The binder covered a surface of an SDR family oxidoreductase from an Actinomycetes bacterium that was built mostly of loops, with a helix alongside. Hydrophobic patches lay there among charged side chains and exposed backbone groups. All structures and binding outcomes were computational estimates, and none was measured.

Target sequence: MPAALVTGASRRIGLAAAAVRALERDGWEVVTAGFPRSDVGEAREVDIQADISEPDAPARIFDAAGDVTALIMAHAHSEHGGVVSTSVEDFDRHIAVNARGSMLLMAEFARRFRGERGSIVSYTSDAVIDEVGYGASKGALDRITIAAAIELAPLGITVNALNPGPVDTGWMTPNLSAQIEERTPLGRLGRPEDSAELVAFLCSPGGGWITGQILRCDGGISLL

Starting binder: RRYKYRGREYNFDELFRVLLFSASADEDDFEVVDDDDDDDEDDEIEEAILRELIHLISKGLIVV

Predicted structure:
């Protein structure tokens, strides 16, 4: 039974939770990692609790996870701010969680990988307005993704990032939904399951020729 | 009608798009600007939509 590690899995709803369900449907044994926080949504028990901003956390996560052949990174830190308003501390936290933490997880995955085929998938964003820290960190993740795809290809590992666009977790009223429908070519806001299907495909044999890609899976909303 | 959000003014369509691609939101940053205009049903609906979007993003119920 193939095994996958999914980070950012501390909630019962959202991108990570949908990715877990899609992988389990496809026969994966899934190991989850996350950091419990007080926020909206019901907390999910995770197999491994870790704060990815800590430099040794990726190694500790992989020590506990055992052998996996897929890594799905759905962890993130986000806080708004412009160039003038973003503090050094807040900027550095975005980098530590979203960029450095992701790089270190990729490194641990690659060091431990022994199979013929592996897959790394991260969630990215092209957010810009009032999102200097978040956007910069996701831009760094995109560059790391491309570099890792080249570096890790000889090991049989594909590395991709997907941009899910704005994702509805099931709470919109009809008035808000109507506005989204007008503005989205495919006629609705994304759901966590939409991008989770792409995650599962990228991890499958069918996805084995896709690497180094930053893939938009957003119903076309970004085009308008 | 005009809305102020994080120090900048927008019409409905402009702010809706900004919020839709925002990773975070805070209703305390939102304000209706145009005190002198007659409110009508469409203006109240627009305001409610923007407040709902801000709320859902702030709670992680819409994720970017």
């Amino acid at each position: 039974m193939p095994a996958a590690l999914v980070t950012g899995a501390s909630r019962r709803i959202g991108l990570a939770a949908a990715a877990v369900r899609a992988l389990e449907r496809d026969g994966w044994e899934v190991v989850t990692a996350g950091f419990p926080r007080s926020d909206v949504g019901e907390a999910r028990e995770v197999d491994i609790q870790a704060d990815i901003s800590e430099p040794d956390a990726p190694a500790r996560i992989f020590d506990a996870a055992g052998d996996v052949t897929a890594l799905i990174m759905a962890h993130a830190h986000s806080e708004h701010g412009g160039v003038v308003s973003t503090s050094v501390e807040d900027f550095d936290r975005h980098i530590a969680v979203n960029a450095r933490g992701s790089m270190l997880l990729m490194a641990e995955f690659a060091r431990r990988f022994r199979g013929e085929r592996g897959s790394i998938v991260s969630y990215t964003s092209d957010a810009v307005i009032d999102e200097v820290g978040y956007g910069a960190s996701k831009g760094a993740l995109d560059r790391i993704t491309i570099a890792a795809a080249i570096e890790l290809a000889p090991l049989g590992i594909t590395v991709n990032a997907l941009n899910p666009g704005p994702v509805d977790t099931g709470w919109m009223t009809p008035n808000l939904s109507a506005q989204i429908e007008e503005r989205t070519p495919l006629g609705r806001l994304g759901r966590p399951e939409d991008s989770a299907e792409l995650v599962a495909f990228l991890c499958s044999p069918g996805g084995g020729w896709i690497t180094g890609q930053i893939l938009r899976c957003d119903g076309g909303i970004s085009l308008l | 009608r005009r809305y102020k959000y994080r120090g900048r003014e927008y019409n409905f369509d402009e702010l809706f798009r900004v919020l839709l691609f925002s990773a975070s939101a805070d209703e305390d940053d939102f304000e209706v600007v145009d005190d002198d205009d007659d409110d009508d049903e469409d203006d109240e609906i627009e305001e409610a939509i923007l407040r709902e979007l801000i709320h859902l993003i702030s709670k992680g119920l819409i994720v970017v």

The binder's two helices lay against the target's L176 and Q179, one loop reached the target's E131, and the tail ran along the target's V167 and T169. Each step altered the incumbent, the best design so far. Swapped residues always belong to the binder, and the partners they touch to the target.

Step 1 was S24T, where the loop serine hydrogen-bonded to E131 and the backbone of H80. The hold on the target was predicted to stay about the same, so the incumbent remained. Threonine gave up the H80 bond but added one to E131 and touched S78 and E79, apparently an even trade.

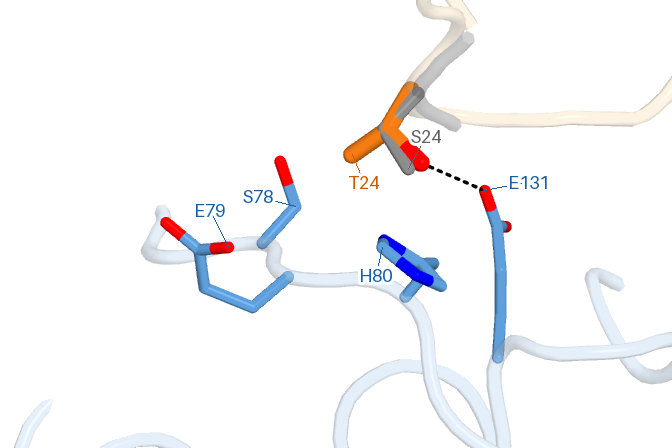
S24T beside the target's S78, E79, H80 and E131, with the old side chain gray, the new one orange and target residues blue. Here and below, any dashes link polar atoms that lie close in one sampled model; some don't hold up in repeat predictions, and the text doesn't count them.

Step 2 combined F16L, A23V, S24T and I45L. In the first helix, F16 lay against L176, Q179, I180 and R183; in the second, I45 grazed N175. A23 touched Y134 and, like S24, bonded to E131 through its backbone. The variant was predicted to gain affinity and became the incumbent. L16 kept only R183, V23 and T24 reached S78, and L45 settled against N175. Better fit may have outweighed lost contacts, but no single swap could be credited.

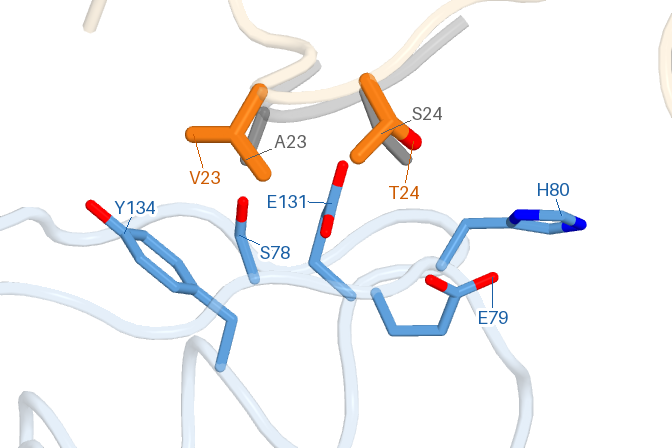
A23V and S24T with the target's S78, E79, H80, E131 and Y134.

Step 3 made I49A in the second helix, where isoleucine rested on N175 and Q179. Modelled binding was stronger, and the swap was kept. Alanine touched L176, while the binder's F12, L20 and T24 gained contacts. The smaller side chain probably let the helices seat better.

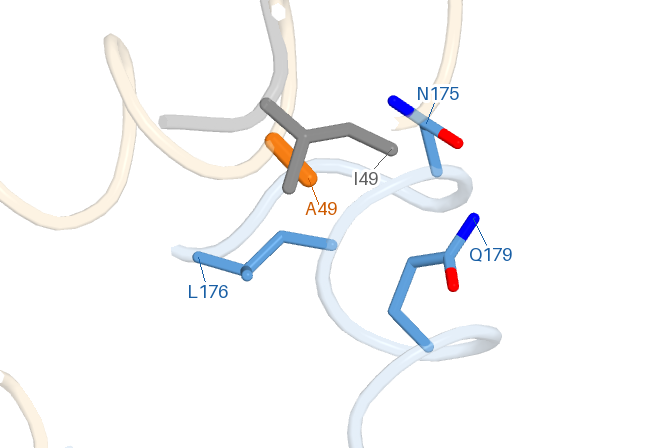
I49A with the target's N175, L176 and Q179.

Step 4 paired V23A with K59E. V23 touched S78, E131 and Y134, while K59, late in the second helix, only brushed V40. Computed affinity stood above the incumbent's, and both swaps were carried forward. The restored alanine retained Y134 and its backbone bond to E131, E59 lay against V40, and the binder's T24 pressed on E131. The loop may have gained room, though either swap could have been responsible.

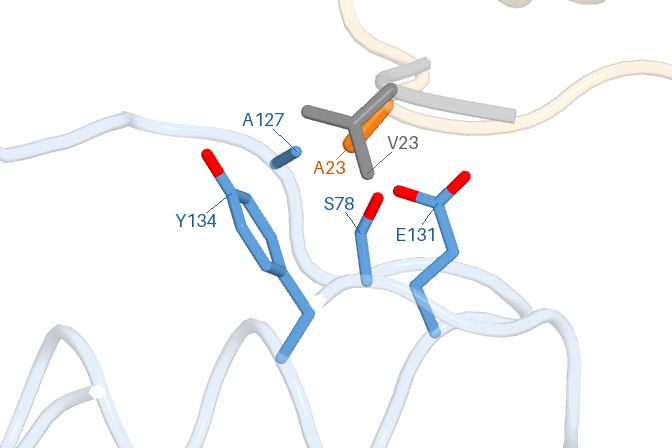
V23A with the target's S78, A127, E131 and Y134.

Step 5 brought F12T, D13Y, I62Y and V64Q. On the first helix, F12 touched Q179 and R183, and D13 formed a salt bridge with R183. In the tail, I62 met M172 and L189, and V64 met P166 and Y134. In the models this looked like a far worse binder, and it was dropped. T12 had no steady partner, Y13 touched R183 without the charge pairing, Y62 traded L189 for V167, and Q64 made only faint contact. Several anchors seemed to weaken together.

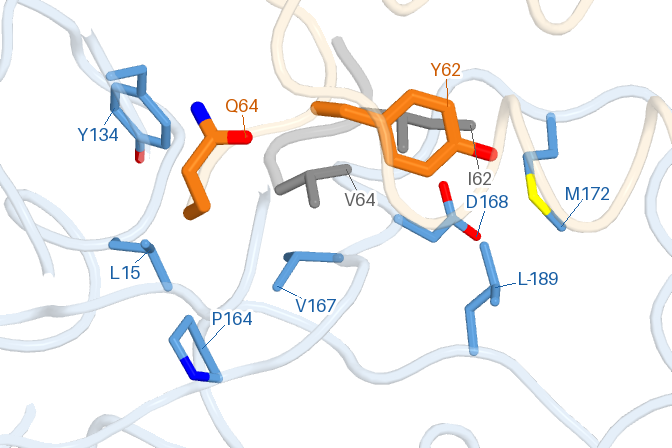
I62Y and V64Q with the target's Y134, V167, M172 and L189.

Step 6 tried E14Q and L61K. E14 had no steady partner; the tail's L61 touched V40 and W171 and bonded to T169 through its backbone. With both swaps present, the predicted hold was about unchanged, and the incumbent stayed. Q14 remained free, while K61 lost V40 but kept the rest. Lysine's long hydrocarbon stem could plausibly stand in for leucine against W171.

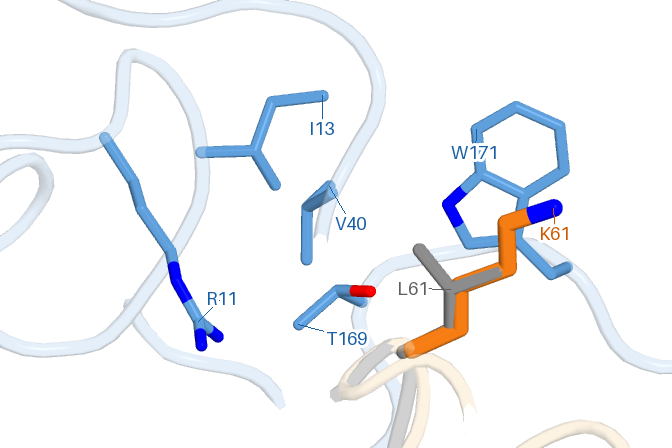
L61K with the target's V40, T169 and W171.

Step 7 joined A23V, L45M, E59Q and V63K. A23 met E131 and Y134, L45 met N175, E59 met V40, and V63 paired backbones with V167. The variant was expected to lose affinity and was set aside. V23 reached S78 again, M45 kept leucine's contacts, and Q59 let go of V40. K63 kept its backbone bond but brought positive charge near R11, making repulsion one plausible cause.

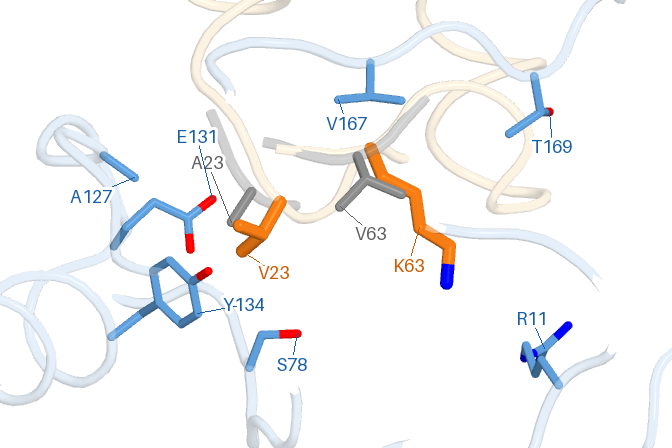
A23V and V63K with the target's R11, S78, E131, Y134 and V167.

Step 8 was R6V with F12L. The loop residue R6 touched and hydrogen-bonded to H80, while F12 spanned Q179 and R183. Modelled binding was much weaker, so neither was kept. V6 merely grazed D130, L12 retained only R183, and the binder's R8 lost its salt bridge to D130. Both replacements probably lacked reach, and valine has no side-chain hydrogen-bond donor.

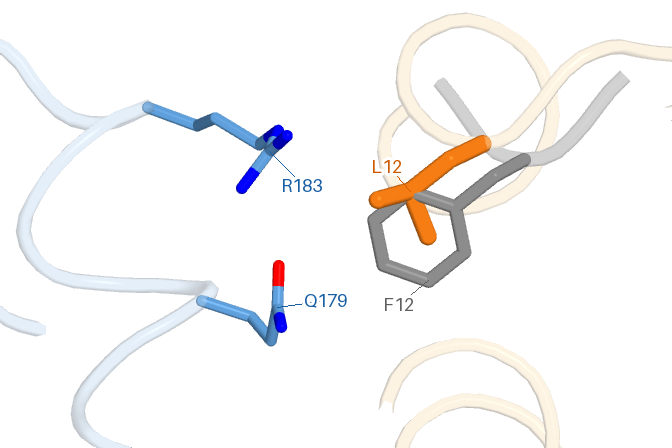
F12L with the target's Q179 and R183.

Step 9 made F21W, E52R, L53K and L61A. F21, in the first helix, sat against D126, I221 and S222. In the second, E52 hydrogen-bonded to T173 and joined L53 on L176, while L61 covered V40 and W171. Computed affinity fell far below the incumbent's, and the variant was discarded. It could not be placed reliably on the target, so its contacts were unknown. A larger ring, a reversed charge or lost hydrophobic surface might each have contributed.

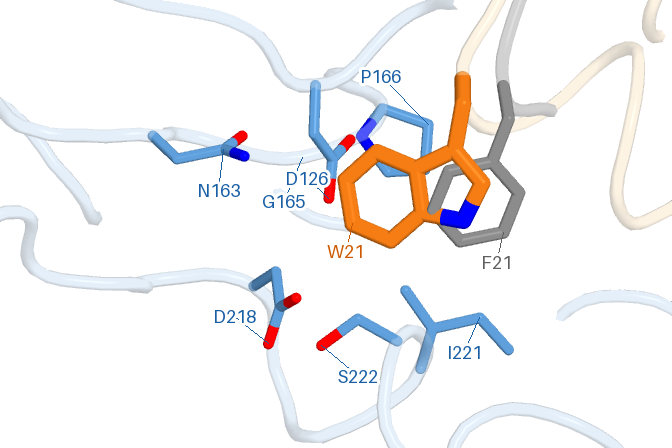
F21W with the target's D126, P166, I221 and S222.

Step 10 combined D13E, F21Y, L61A and I62K. D13 paired with R183, F21 touched D126, I221 and S222, L61 held V40, T169 and W171, and I62 met M172 and L189. The prediction was for a far poorer binder, leaving the incumbent in place. The binder shifted: E13 preserved the salt bridge, but Y21 moved to P166, A61 scarcely reached W171, and K62 left its partners for W171. The disrupted hydrophobic contacts were likelier causes than the conserved charge.

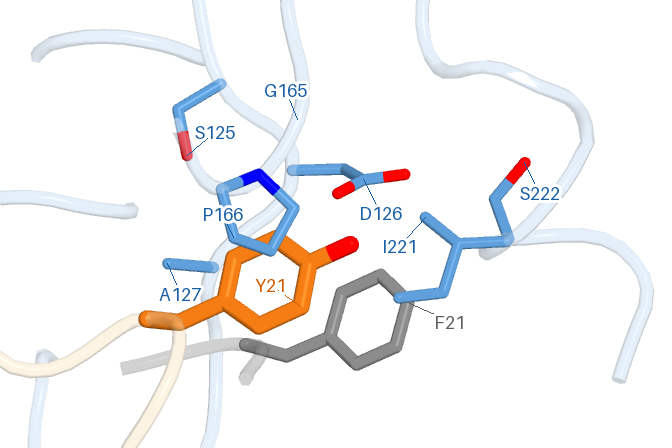
F21Y with the target's D126, P166, I221 and S222.

Step 11 introduced R6Y, F12L, A23I and L53V, at residues that touched H80, Q179 and R183, E131 and Y134, and L176, respectively. With these present, the hold was predicted to loosen greatly, and none was retained. Y6 hardly met H80, L12 lacked Q179, I23 spread onto S78 and E79, and V53 kept L176. As in step 8, the binder's R6 and F12 had gone together and its R8 salt bridge vanished, suggesting a shared cause.

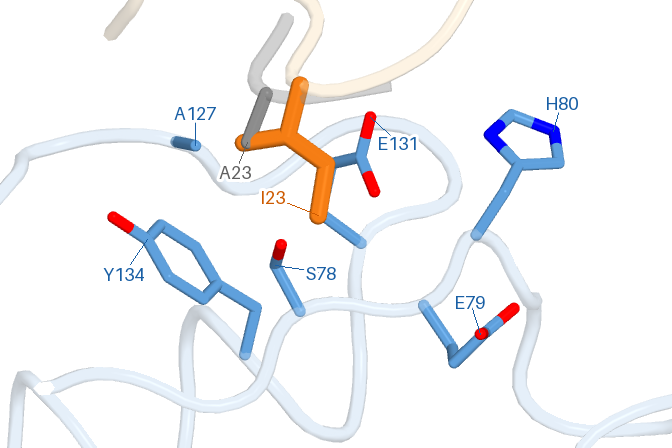
A23I with the target's S78, E79, E131 and Y134.

Step 12 paired L61K with V64T. L61 met V40, T169 and W171; V64 touched P166 and bonded through its backbone to Y134. The variant was expected to keep roughly the same affinity, and the incumbent stood. K61 shed V40 and T64 shed P166, but both kept their backbone bonds, which perhaps mattered more.

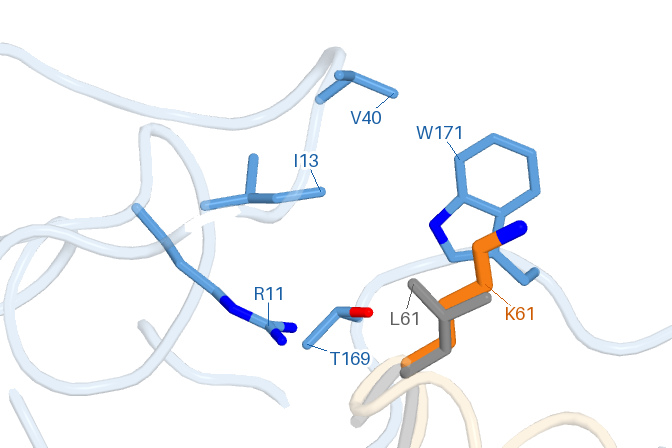
L61K with the target's V40, T169 and W171.

Step 13 made L61K alone, replacing the leucine on V40 and W171. Modelled binding was about as strong as that of the incumbent, which stayed. Lysine again preserved W171 and the T169 bonds, so this position's V40 contact appeared dispensable.

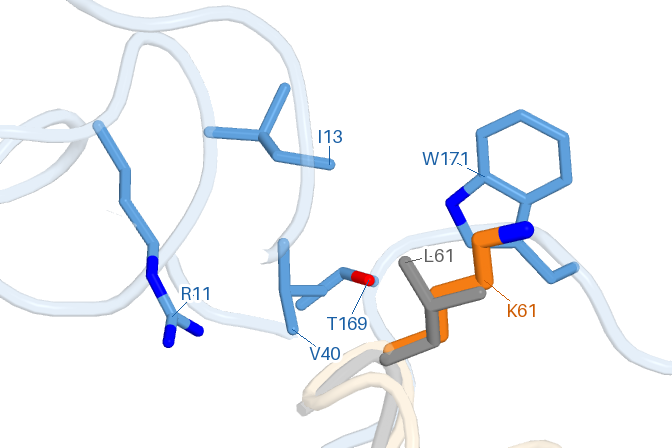
L61K with the target's R11, V40, T169 and W171.

Step 14 was G60A with L61Q. G60, at the start of the tail, bonded through its backbone to R11, and L61 met V40, T169 and W171. Computed affinity stood below the incumbent's, and both were rejected. A60 kept its bond and Q61 made the same contacts as lysine had, so these did not explain the decline. Alanine may have strained a turn suited to glycine, although glutamine could not be ruled out.

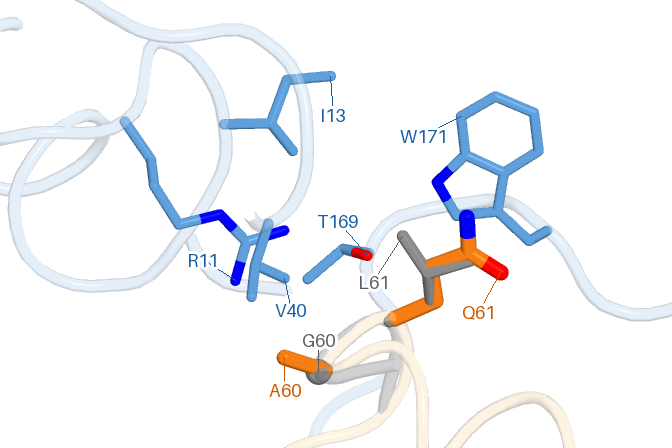
G60A and L61Q with the target's R11, V40, T169 and W171.

Step 15 made A23H, where alanine touched Y134 and bonded to E131. The models made this look like a worse binder, and alanine stayed. Histidine added hydrogen bonds to S78 and Y134, but the binder lost its bonds from R6 to H80 and T24 to E131, along with F21's contact with D126. The ring's bulk probably disturbed its neighbours.

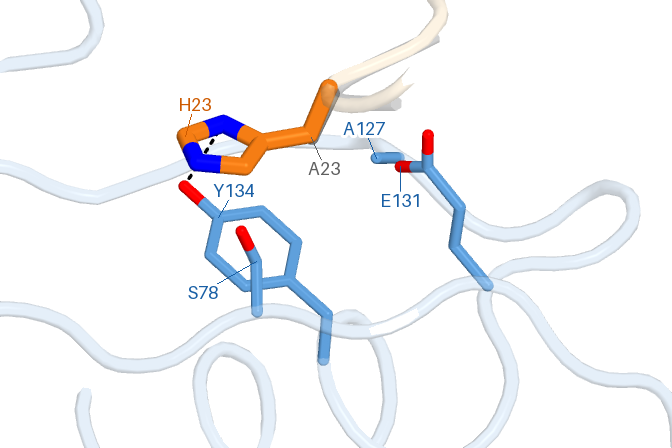
A23H with the target's S78, A127, E131 and Y134.

Step 16 was E46Q, at a second-helix glutamate that only skimmed Q179 and R183. The predicted hold was essentially unchanged, and the incumbent remained. Glutamine skimmed the same pair, suggesting that this peripheral charge mattered little.

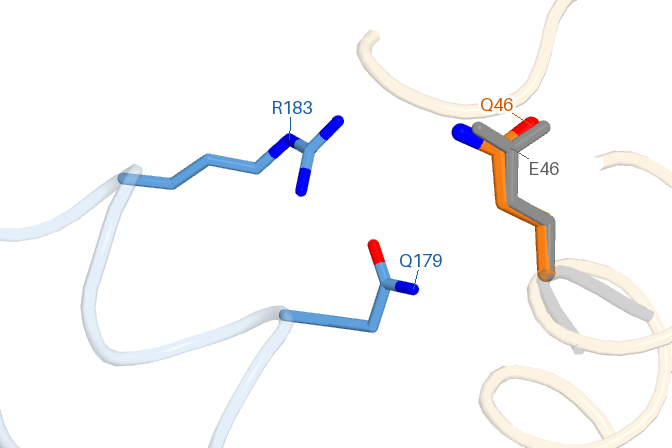
E46Q with the target's Q179 and R183.

The best design overall came from step 4 and carried F16L, S24T, I45L, I49A and K59E. Its interface was modelled with confidence, and it was predicted to bind far better than the start.

Final binder: RRYKYRGREYNFDELLRVLLFSATADEDDFEVVDDDDDDDEDDELEEAALRELIHLISEGLIVV

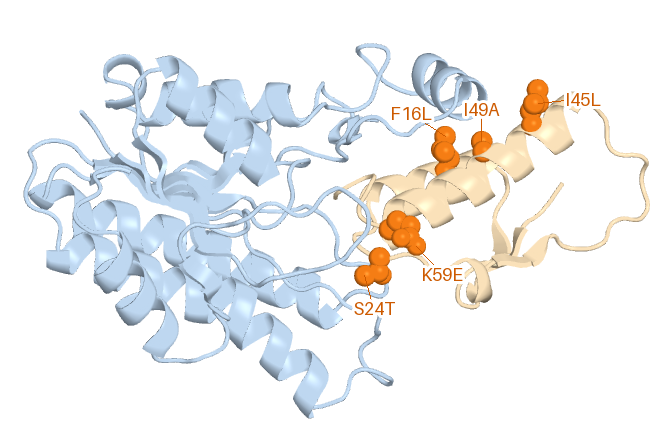
The final complex, with the target pale blue, the binder pale orange and side chains that differ from the start as orange spheres.

Against the target's helix, the predictions favored a small residue at binder position 49, with leucines at 16, 45 and 53, phenylalanine at 12 and an acid at 13 facing R183. They favored keeping the binder's F21 against I221 and S222, E52 on T173, and R6 on H80. Most of these preferences rested on grouped swaps; among single swaps, only I49A brought a predicted gain.

Near the target's E131, the models favored alanine at binder position 23 and accepted serine or threonine at 24. In the tail, they favored G60, leucine or lysine at 61 against the target's W171, an aliphatic residue at 62, and intact backbone bonds to the target's V167 and T169. They argued against bulk at binder position 23, positive charge at 63, and removing the binder's R6 and F12 together.